Student: A leucine on a loop of the target, the thiol:disulfide interchange protein from Ferrimonas, meets two helices of a 78-residue minibinder. I want to understand the interface around it.

The target is: MKKSLSSLLVGALLAVATGVNASDDIATKIATKVADSLNVTVNKVVPSPVNDIYQVYSDKGVFYVTADGSKMFHGNLYDLDNGLTNLTDQAMSEVRRQELAATAGTTIDYPAQDEKYVVNVFTDISCGYCRKLHNEMAEYNALGITVRYLAYPRNGRNAPAWQQMEQVWCAADPQDALDNAKANIKMSGTSNCDAAQNVAMHHSLGGSFGLSGTPAIVLEDGTMLGGYLPPAKLLDVLEK

The starting binder is: MSDKGTAILLYVSYDNWFRAGGFNGMPEEKLKVVKELLKIALEEAKTERFKKGIREFYEKVDPYHITDDLRKFVLKFV

Co-folded model of the target and the binder:
Amino acid sequence: MKKSLSSLLVGALLAVATGVNASDDIATKIATKVADSLNVTVNKVVPSPVNDIYQVYSDKGVFYVTADGSKMFHGNLYDLDNGLTNLTDQAMSEVRRQELAATAGTTIDYPAQDEKYVVNVFTDISCGYCRKLHNEMAEYNALGITVRYLAYPRNGRNAPAWQQMEQVWCAADPQDALDNAKANIKMSGTSNCDAAQNVAMHHSLGGSFGLSGTPAIVLEDGTMLGGYLPPAKLLDVLEK
Amino acid sequence: MSDKGTAILLYVSYDNWFRAGGFNGMPEEKLKVVKELLKIALEEAKTERFKKGIREFYEKVDPYHITDDLRKFVLKFV
């Protein structure tokens, strides 16, 4: 009696372990295939609403790939039976929510005094609408909106904004450095610190969200609003 | 094409453009795109109820809330 019970428990534990690994193996195989075939960085692979099709998040956007890794298509999946819901964006919103939550401690935050809402804003110090949004920060904060900035230097590593944003993230007071940078005040200080890596990480994240411009507003729940919204218009969206 | 089909394609065409990078555009660009799609839908519309709805939406469109407002509008005809 004791030997047979011990053998059954061992067998059950092994079966559970192999089940979990099988799911991870499918996602890893797809991630490797897409990364190699397209020369992209794959951030996450999740099941799609269609059996045997996976949704692949990369630094170059979203792809759909069959479970065996053999076929790919690019586009949106709409639910014809439930109000034309964009199922691609709905699934992406959950992934964006999780990935943005993981950026805690890496952002430059402008907290509201009486915080009611938190929004993520991908910003470029060289962008006119990014400066407009920043100049209105007191109004966003007065409405109870905390703004979390992520770095998105649009013109890439070879343009001045990239190193300048690294200097901002490396500063002893990143808020003050960002205020100065957006006011076109000459930057000083190092761009070579641990926090400088956050600029590349934020930029890669924004690319995976499909950003090609700034500012880009993404809600705490992962909903992508798009570009610039004035404080009152942003509040209207948040209170819906 | 039926008005239901025209309405579905109106919304999906805008939303696909928006998700493909249109969300990065200025409010004026978004307004221009949705108004062009509304003109196409008006040319294809069959019923006076739908034509009247398209004209009203065209005149009242808020460039800051296009996607959600357009979806709500289209669902009246789906």
């Amino acid at each position: 009696m004791k030997k047979s019970l011990s053998s059954l428990l061992v067998g059950a534990l092994l079966a559970v372990a192999t089940g979990v690994n099988a799911s991870d193996d499918i996602a890893t195989k797809i991630a490797t295939k897409v990364a190699d075939s397209l020369n992209v960085t794959v951030n996450k692979v999740v099941p799609s609403p269609v059996n045997d099709i996976y949704q692949v998040y990369s630094d170059k956007g979203v792809f759909y790939v069959t479970a065996d890794g053999s076929k790919m298509f690019h586009g949106n999946l709409y639910d014809l039976d439930n109000g034309l819901t964009n199922l691609t964006d709905q699934a992406m919103s959950e992934v964006r929510r999780q990935e943005l939550a993981a950026t805690a401690g890496t952002t430059i935050d402008y907290p509201a005094q009486d915080e009611k809402y938190v929004v993520n804003v991908f910003t470029d110090i060289s962008c006119g609408y990014c400066r407009k949004l920043h100049n209105e920060m007191a109004e966003y904060n007065a409405l109870g909106i905390t703004v979390r900035y992520l770095a998105y230097p649009r013109n890439g590593r070879n343009a001045p904004a990239w190193q300048q944003m690294e200097q901002v993230w490396c500063a002893a007071d990143p808020q003050d450095a960002l205020d100065n940078a957006k006011a076109n005040i000459k930057m000083s200080g190092t761009s070579n610190c641990d926090a400088a890596q956050n600029v590349a990480m934020h930029h890669s994240l924004g690319g995976s969200f499909g950003l090609s411009g700034t500012p880009a507003i993404v809600l705490e729940d992962g909903t992508m609003l798009g570009g610039y919204l004035p404080p009152a218009k942003l509040l209207d969206v948040l209170e819906k | 094409m039926s008005d239901k089909g025209t309405a579905i394609l109106l919304y999906v065409s805008y939303d696909n453009w928006f998700r493909a990078g249109g969300f990065n555009g200025m409010p004026e660009e978004k307004l221009k795109v949705v108004k062009e799609l509304l003109k196409i839908a008006l040319e294809e519309a069959k019923t006076e109820r739908f034509k009247k709805g398209i004209r009203e939406f065209y005149e009242k469109v808020d460039p800051y809330h296009i996607t959600d407002d357009l979806r709500k509008f289209v669902l009246k005809f789906v």

Tutor: All the structures and binding effects here are inferred by computation, not observed in experiments.

Student: Does F23A/V74N in the binder help or hurt binding?

Tutor: It hurts, by prediction. Binder loop residue F23 lies against target L211, M224 and G226, with a backbone hydrogen bond to G227. Alanine keeps only the G226 contact, while N74 in helix 4 settles against target L84. Lost hydrophobic packing is a plausible cause, though the substitutions aren't separated.

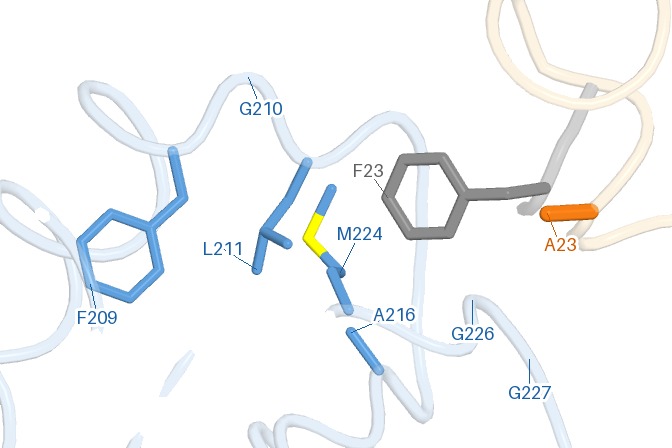
F23A beside target L211, M224 and G226, with the old side chain gray, the new one orange and target residues blue. In every panel, a dashed line is a polar contact in that particular model; a bond that most other predictions lack is treated as absent in the text.

Student: Back on the starting design, what verdict would you give Y64M?

Tutor: Unfavourable; predicted binding goes down. This loop tyrosine rests on target L229, P230 and K233, and with methionine there is no reliable bound arrangement. The patch may prefer a flat ring.

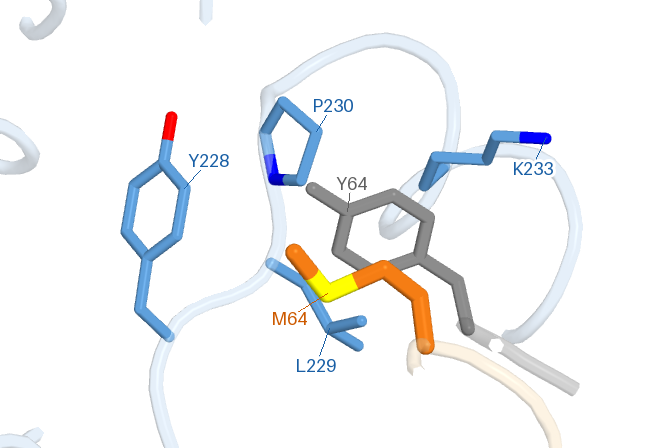
Y64M near target L229, P230 and K233.

Student: And the effect of Y64D?

Tutor: Negative, and strongly so in the model. Again the placement is uncertain, so I can only infer that a short, charged side chain suits the target's leucine and proline poorly.

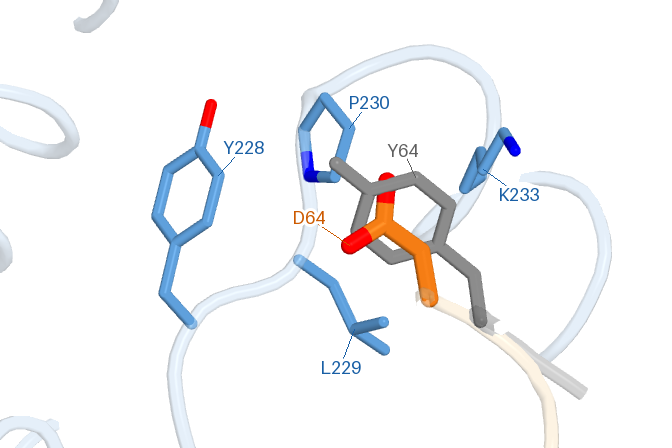
Y64D near target Y228, L229, P230 and K233.

Student: Does N24P help or hurt?

Tutor: It helps predicted binding and becomes the best design so far. Binder N24 hydrogen-bonds to the backbone of target G213, whereas proline only grazes S212 and G227. Binder F23 loses some contacts, but G22 gains backbone hydrogen bonds to target S212. Proline may stiffen the loop in a shape that favours this pairing.

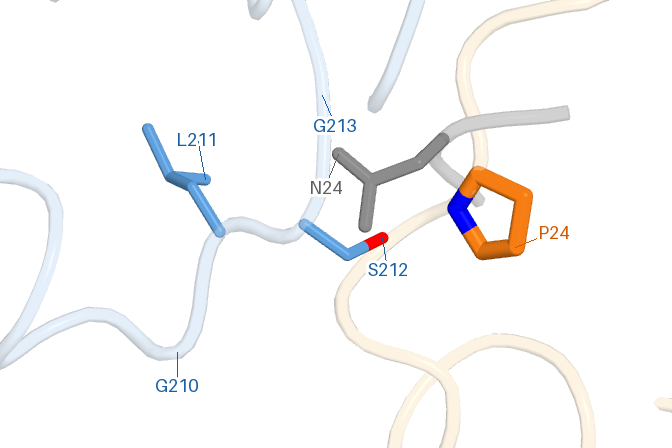
N24P beside target S212 and G213.

Student: Building on that, what's your verdict on G21N/T47S/T67L/K72E?

Tutor: Favourable; computed binding goes up, and all four carry forward. Binder position 21 keeps its backbone bond to target S212, while 47 and 67 make no lasting contact. K72E removes a positive charge near target K240. That relief may outweigh losses elsewhere, including binder D68's salt bridge to K240, but no single substitution can take the credit.

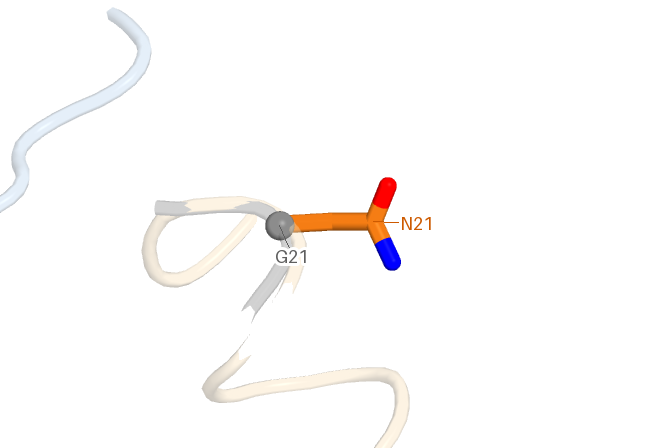
G21N, with no target residue close enough to draw.

Student: What's the effect of V12F/V74A?

Tutor: Negative, as modelled. Phenylalanine sits on target Y78 as valine does, and binder position 74 still only brushes target L84. Along helix 1, Y11 gains contacts while D15 loses its packing on target Y78. The contacts give no clear explanation.

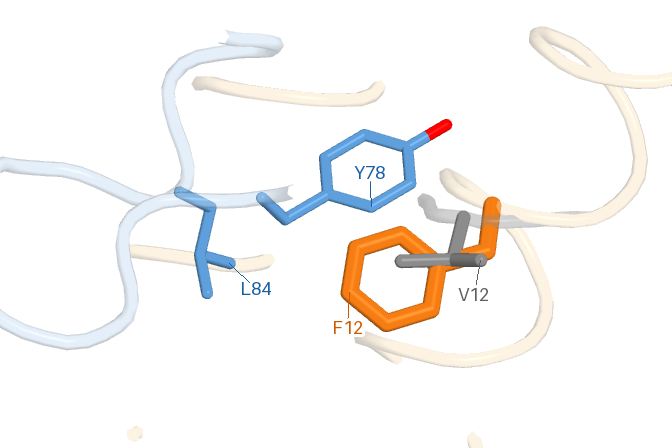
V12F beside target Y78 and L84.

Student: Does F18M help or hurt?

Tutor: It is predicted to hurt. F18, in helix 1, just reaches target M224, L225 and G226, and methionine skims only G226. A slimmer side chain probably covers too little of this stretch.

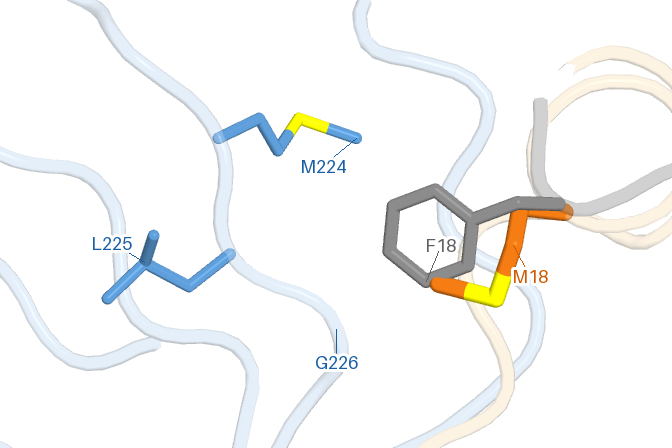
F18M facing target M224, L225 and G226.

Student: What verdict does G22Y get?

Tutor: Very unfavourable; predicted binding falls sharply. Tyrosine gains packing on target M224 but gives up glycine's backbone hydrogen bonds to S212. Glycine allows backbone angles that other residues resist, which this loop may need.

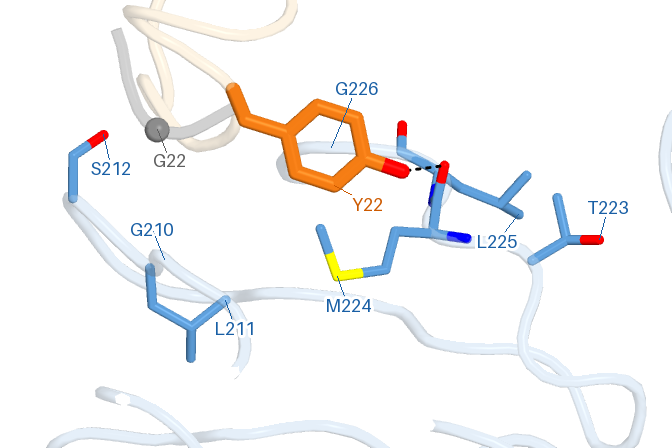
G22Y near target S212 and M224.

Student: What's the effect of I8T/V12T/N21D/L75A?

Tutor: Strongly negative, by prediction. The threonines still touch target L84 and Y78, and binder D21 keeps the backbone bond to target S212. Shortening binder L75, however, removes its contact with target G83 and L84. Together, the changes probably leave the leucine and tyrosine with too little nonpolar cover.

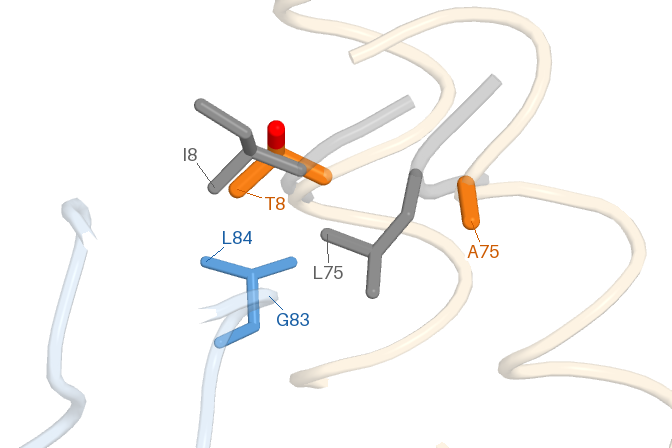
L75A and I8T around target G83 and L84.

Student: Does V12I/D62Y/Y64I/D69L help or hurt?

Tutor: It hurts badly in the model. Binder D62 and D69 lose salt bridges to target K233 and K240, respectively. Binder I64 misses target P230, which tyrosine covers, while I12 stays on target Y78. Both the lost charges and the lost ring could contribute.

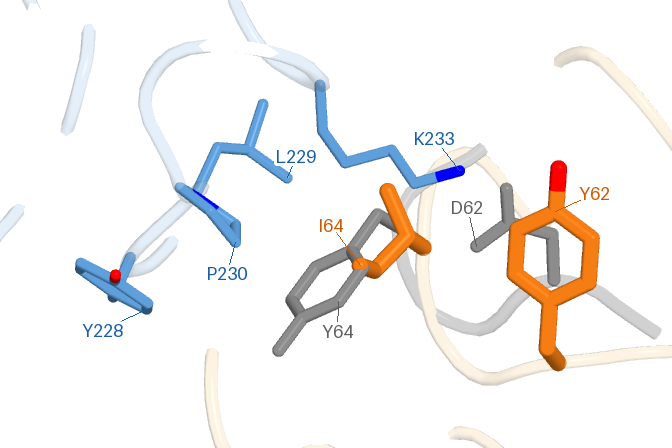
Y64I and D62Y near target L229, P230 and K233.

Student: What's the verdict on D62N alone?

Tutor: Unfavourable; expected binding goes down. Asparagine has a similar shape but no charge, so the salt bridge to target K233 fades to a light touch. Binder H65 also loses its hold on K233. The cost may come from loosening this loop with no new contact in return.

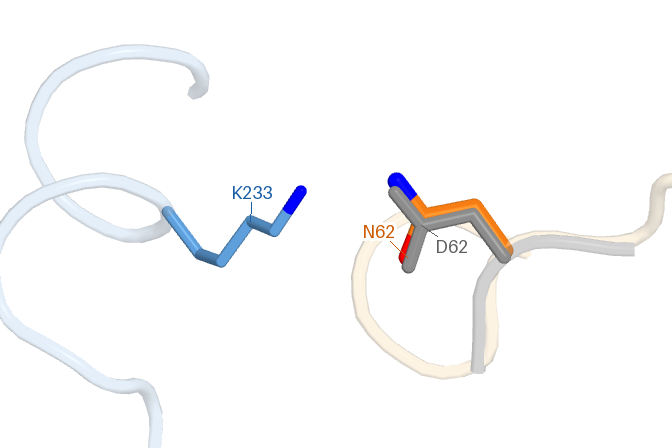
D62N beside target K233.

Student: And the effect of N21G/P24N/S47T/L67T?

Tutor: Strongly negative, as computed. This mutant restores the starting sequence except for E72. Binder N24 and F23 recover their bonds to target G213 and G227, but positions 21 and 22 lose theirs to target S212. That supports the proline-shaped loop, and suggests K72E alone doesn't account for the gains.

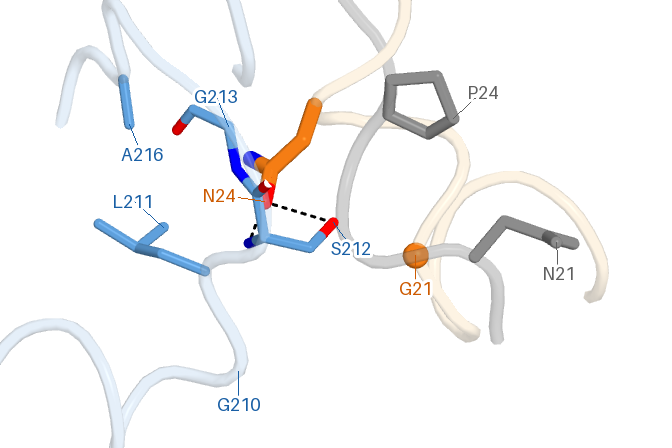
P24N and N21G near target L211, S212 and G213.

Student: Does F18W help or hurt?

Tutor: It helps, by prediction, and is now the best design so far. Where phenylalanine hardly reaches, tryptophan lies against target M224 and L225. Taken with the methionine mutant, this suggests that a broader ring fills the gap better.

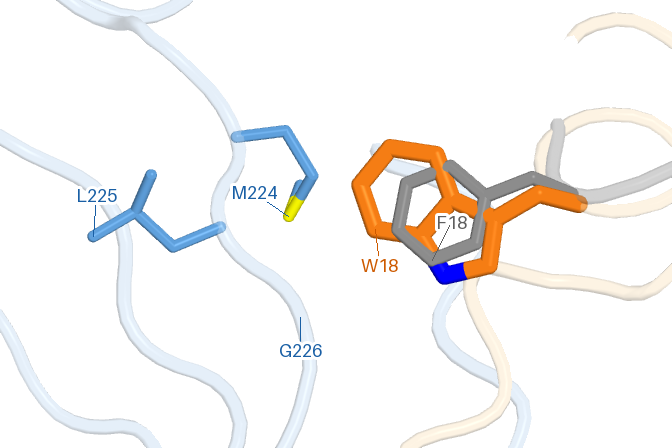
F18W facing target M224, L225 and G226.

Student: What verdict would you give D62G/H65F?

Tutor: Favourable; predicted binding goes up, and both are kept. Yet D62's salt bridge to target K233 and H65's contacts with target K233 and D236 vanish, and neither replacement makes steady contact. Binder Y64 leaves target L229 and K233, while I66 takes up L229. Binder Y11 and P27 also gain packing on target Y78 and Y129, respectively. A rearranged loop may repay the lost bridge, though I can't say which substitution is responsible.

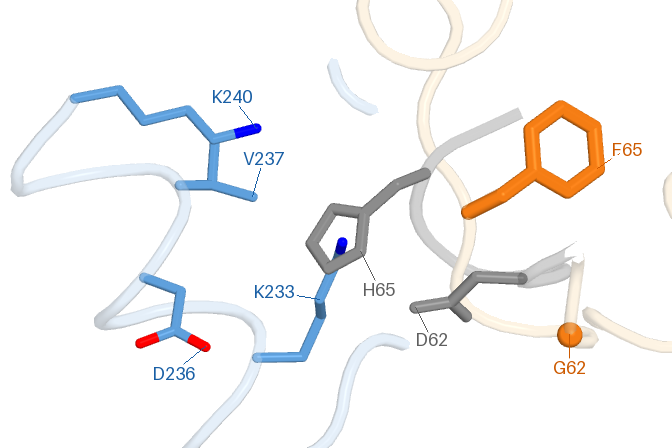
H65F and D62G near target K233, D236 and V237.

Student: What's the effect of T6V/R19Q/F23K/D69E?

Tutor: Negative in the model. Binder Q19 touches target D89 without arginine's salt bridge. Binder K23 loses phenylalanine's packing on target G210 and L211 and brings a like charge near R96. Binder E69 pairs with target K233 but no longer K240, and position 6 stays off the interface. Any of those losses could matter.

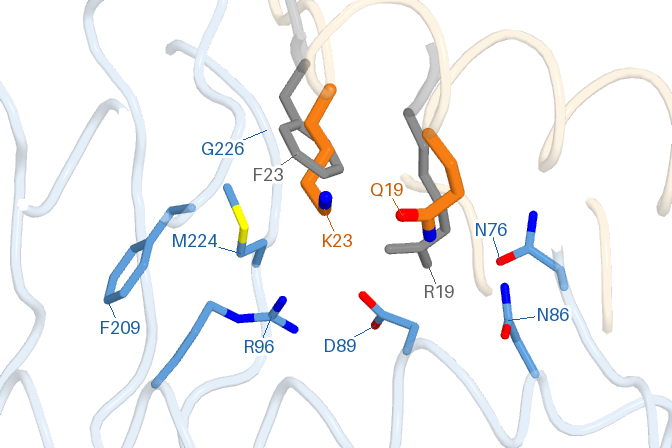
F23K and R19Q near target D89, R96 and M224.

Student: Does R19H/G25M/I66L/L75N help or hurt?

Tutor: It hurts predicted binding. Binder M25 packs widely around target G213 and G227 but forfeits glycine's backbone bond to Y228. Binder H19 trades the salt bridge with target D89 for a hydrogen bond, and N75 bonds to target G83 but leaves L84. Binder L66 keeps its packing and adds target K233. The added contacts apparently don't make up for those lost.

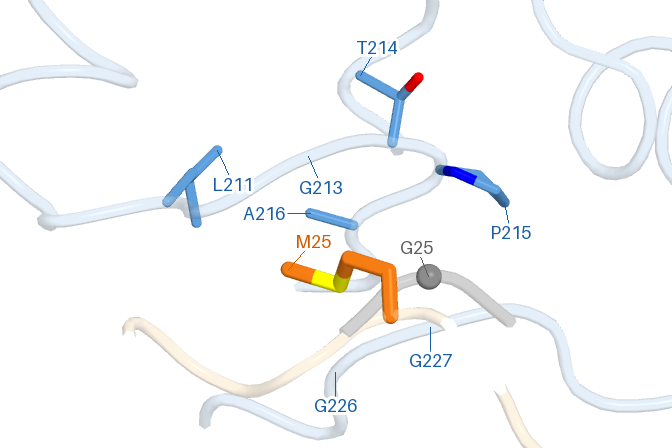
G25M among target G213, T214, A216, G226 and G227.

Student: What's your verdict on Y11F/D15N/R19K/P27L?

Tutor: Unfavourable; computed binding goes down. Binder F11 packs much as tyrosine does, but N15 loses the hydrogen bond to target N86, K19 turns from target D89 to N76, and L27 keeps target Y129 while losing Y228. A weakened polar network along helix 1 is one possible reason.

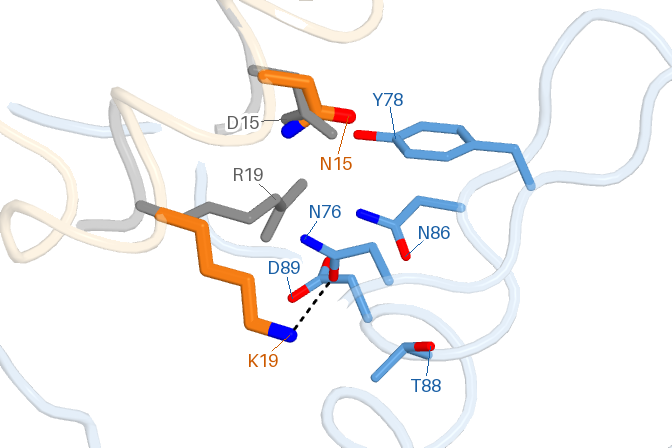
R19K and D15N near target N76, Y78, N86 and D89.

Student: Which design comes out best overall?

Tutor: The one carrying F18W/G21N/N24P/T47S/D62G/H65F/T67L/K72E. It is predicted to bind far better than the start, with a confidently modelled interface.

Its sequence is: MSDKGTAILLYVSYDNWWRANGFPGMPEEKLKVVKELLKIALEEAKSERFKKGIREFYEKVGPYFILDDLREFVLKFV

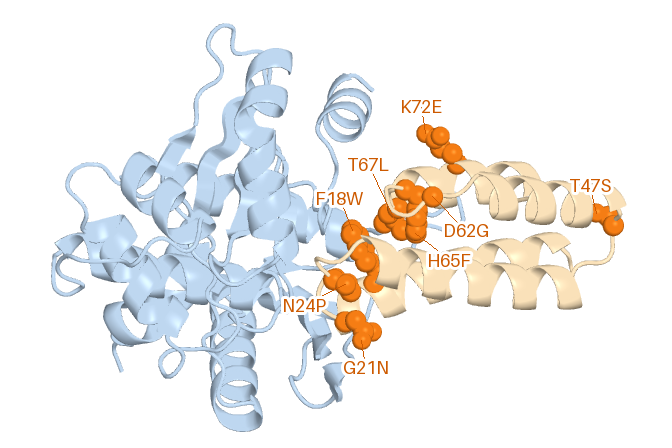
The final complex, with the target pale blue, the binder pale orange and side chains that differ from the start as orange spheres.

Student: So what does this target want from a binder?

Tutor: The predictions favour nonpolar cover for target L84 and Y78, supplied by binder I8, Y11, V12 and L75. Beside that patch, they favour binder D15 bonding to target Y78 and N86, and R19 pairing with target D89. Near target K233 and K240, they favour an acid such as binder D69. These preferences rest on mutants with several substitutions, so they are tentative.

Single substitutions give firmer predictions for the binder: a broad aromatic at 18 against target M224 and L225, glycine at 22 and proline at 24 for backbone pairing with target S212, and tyrosine at 64 beside target P230.

They argue against bulk at binder position 22, a small or charged residue at 23 or 64, and probably positive charge near target R96 or K240. Giving up a salt bridge comes out ahead only where other contacts or charges improve alongside it.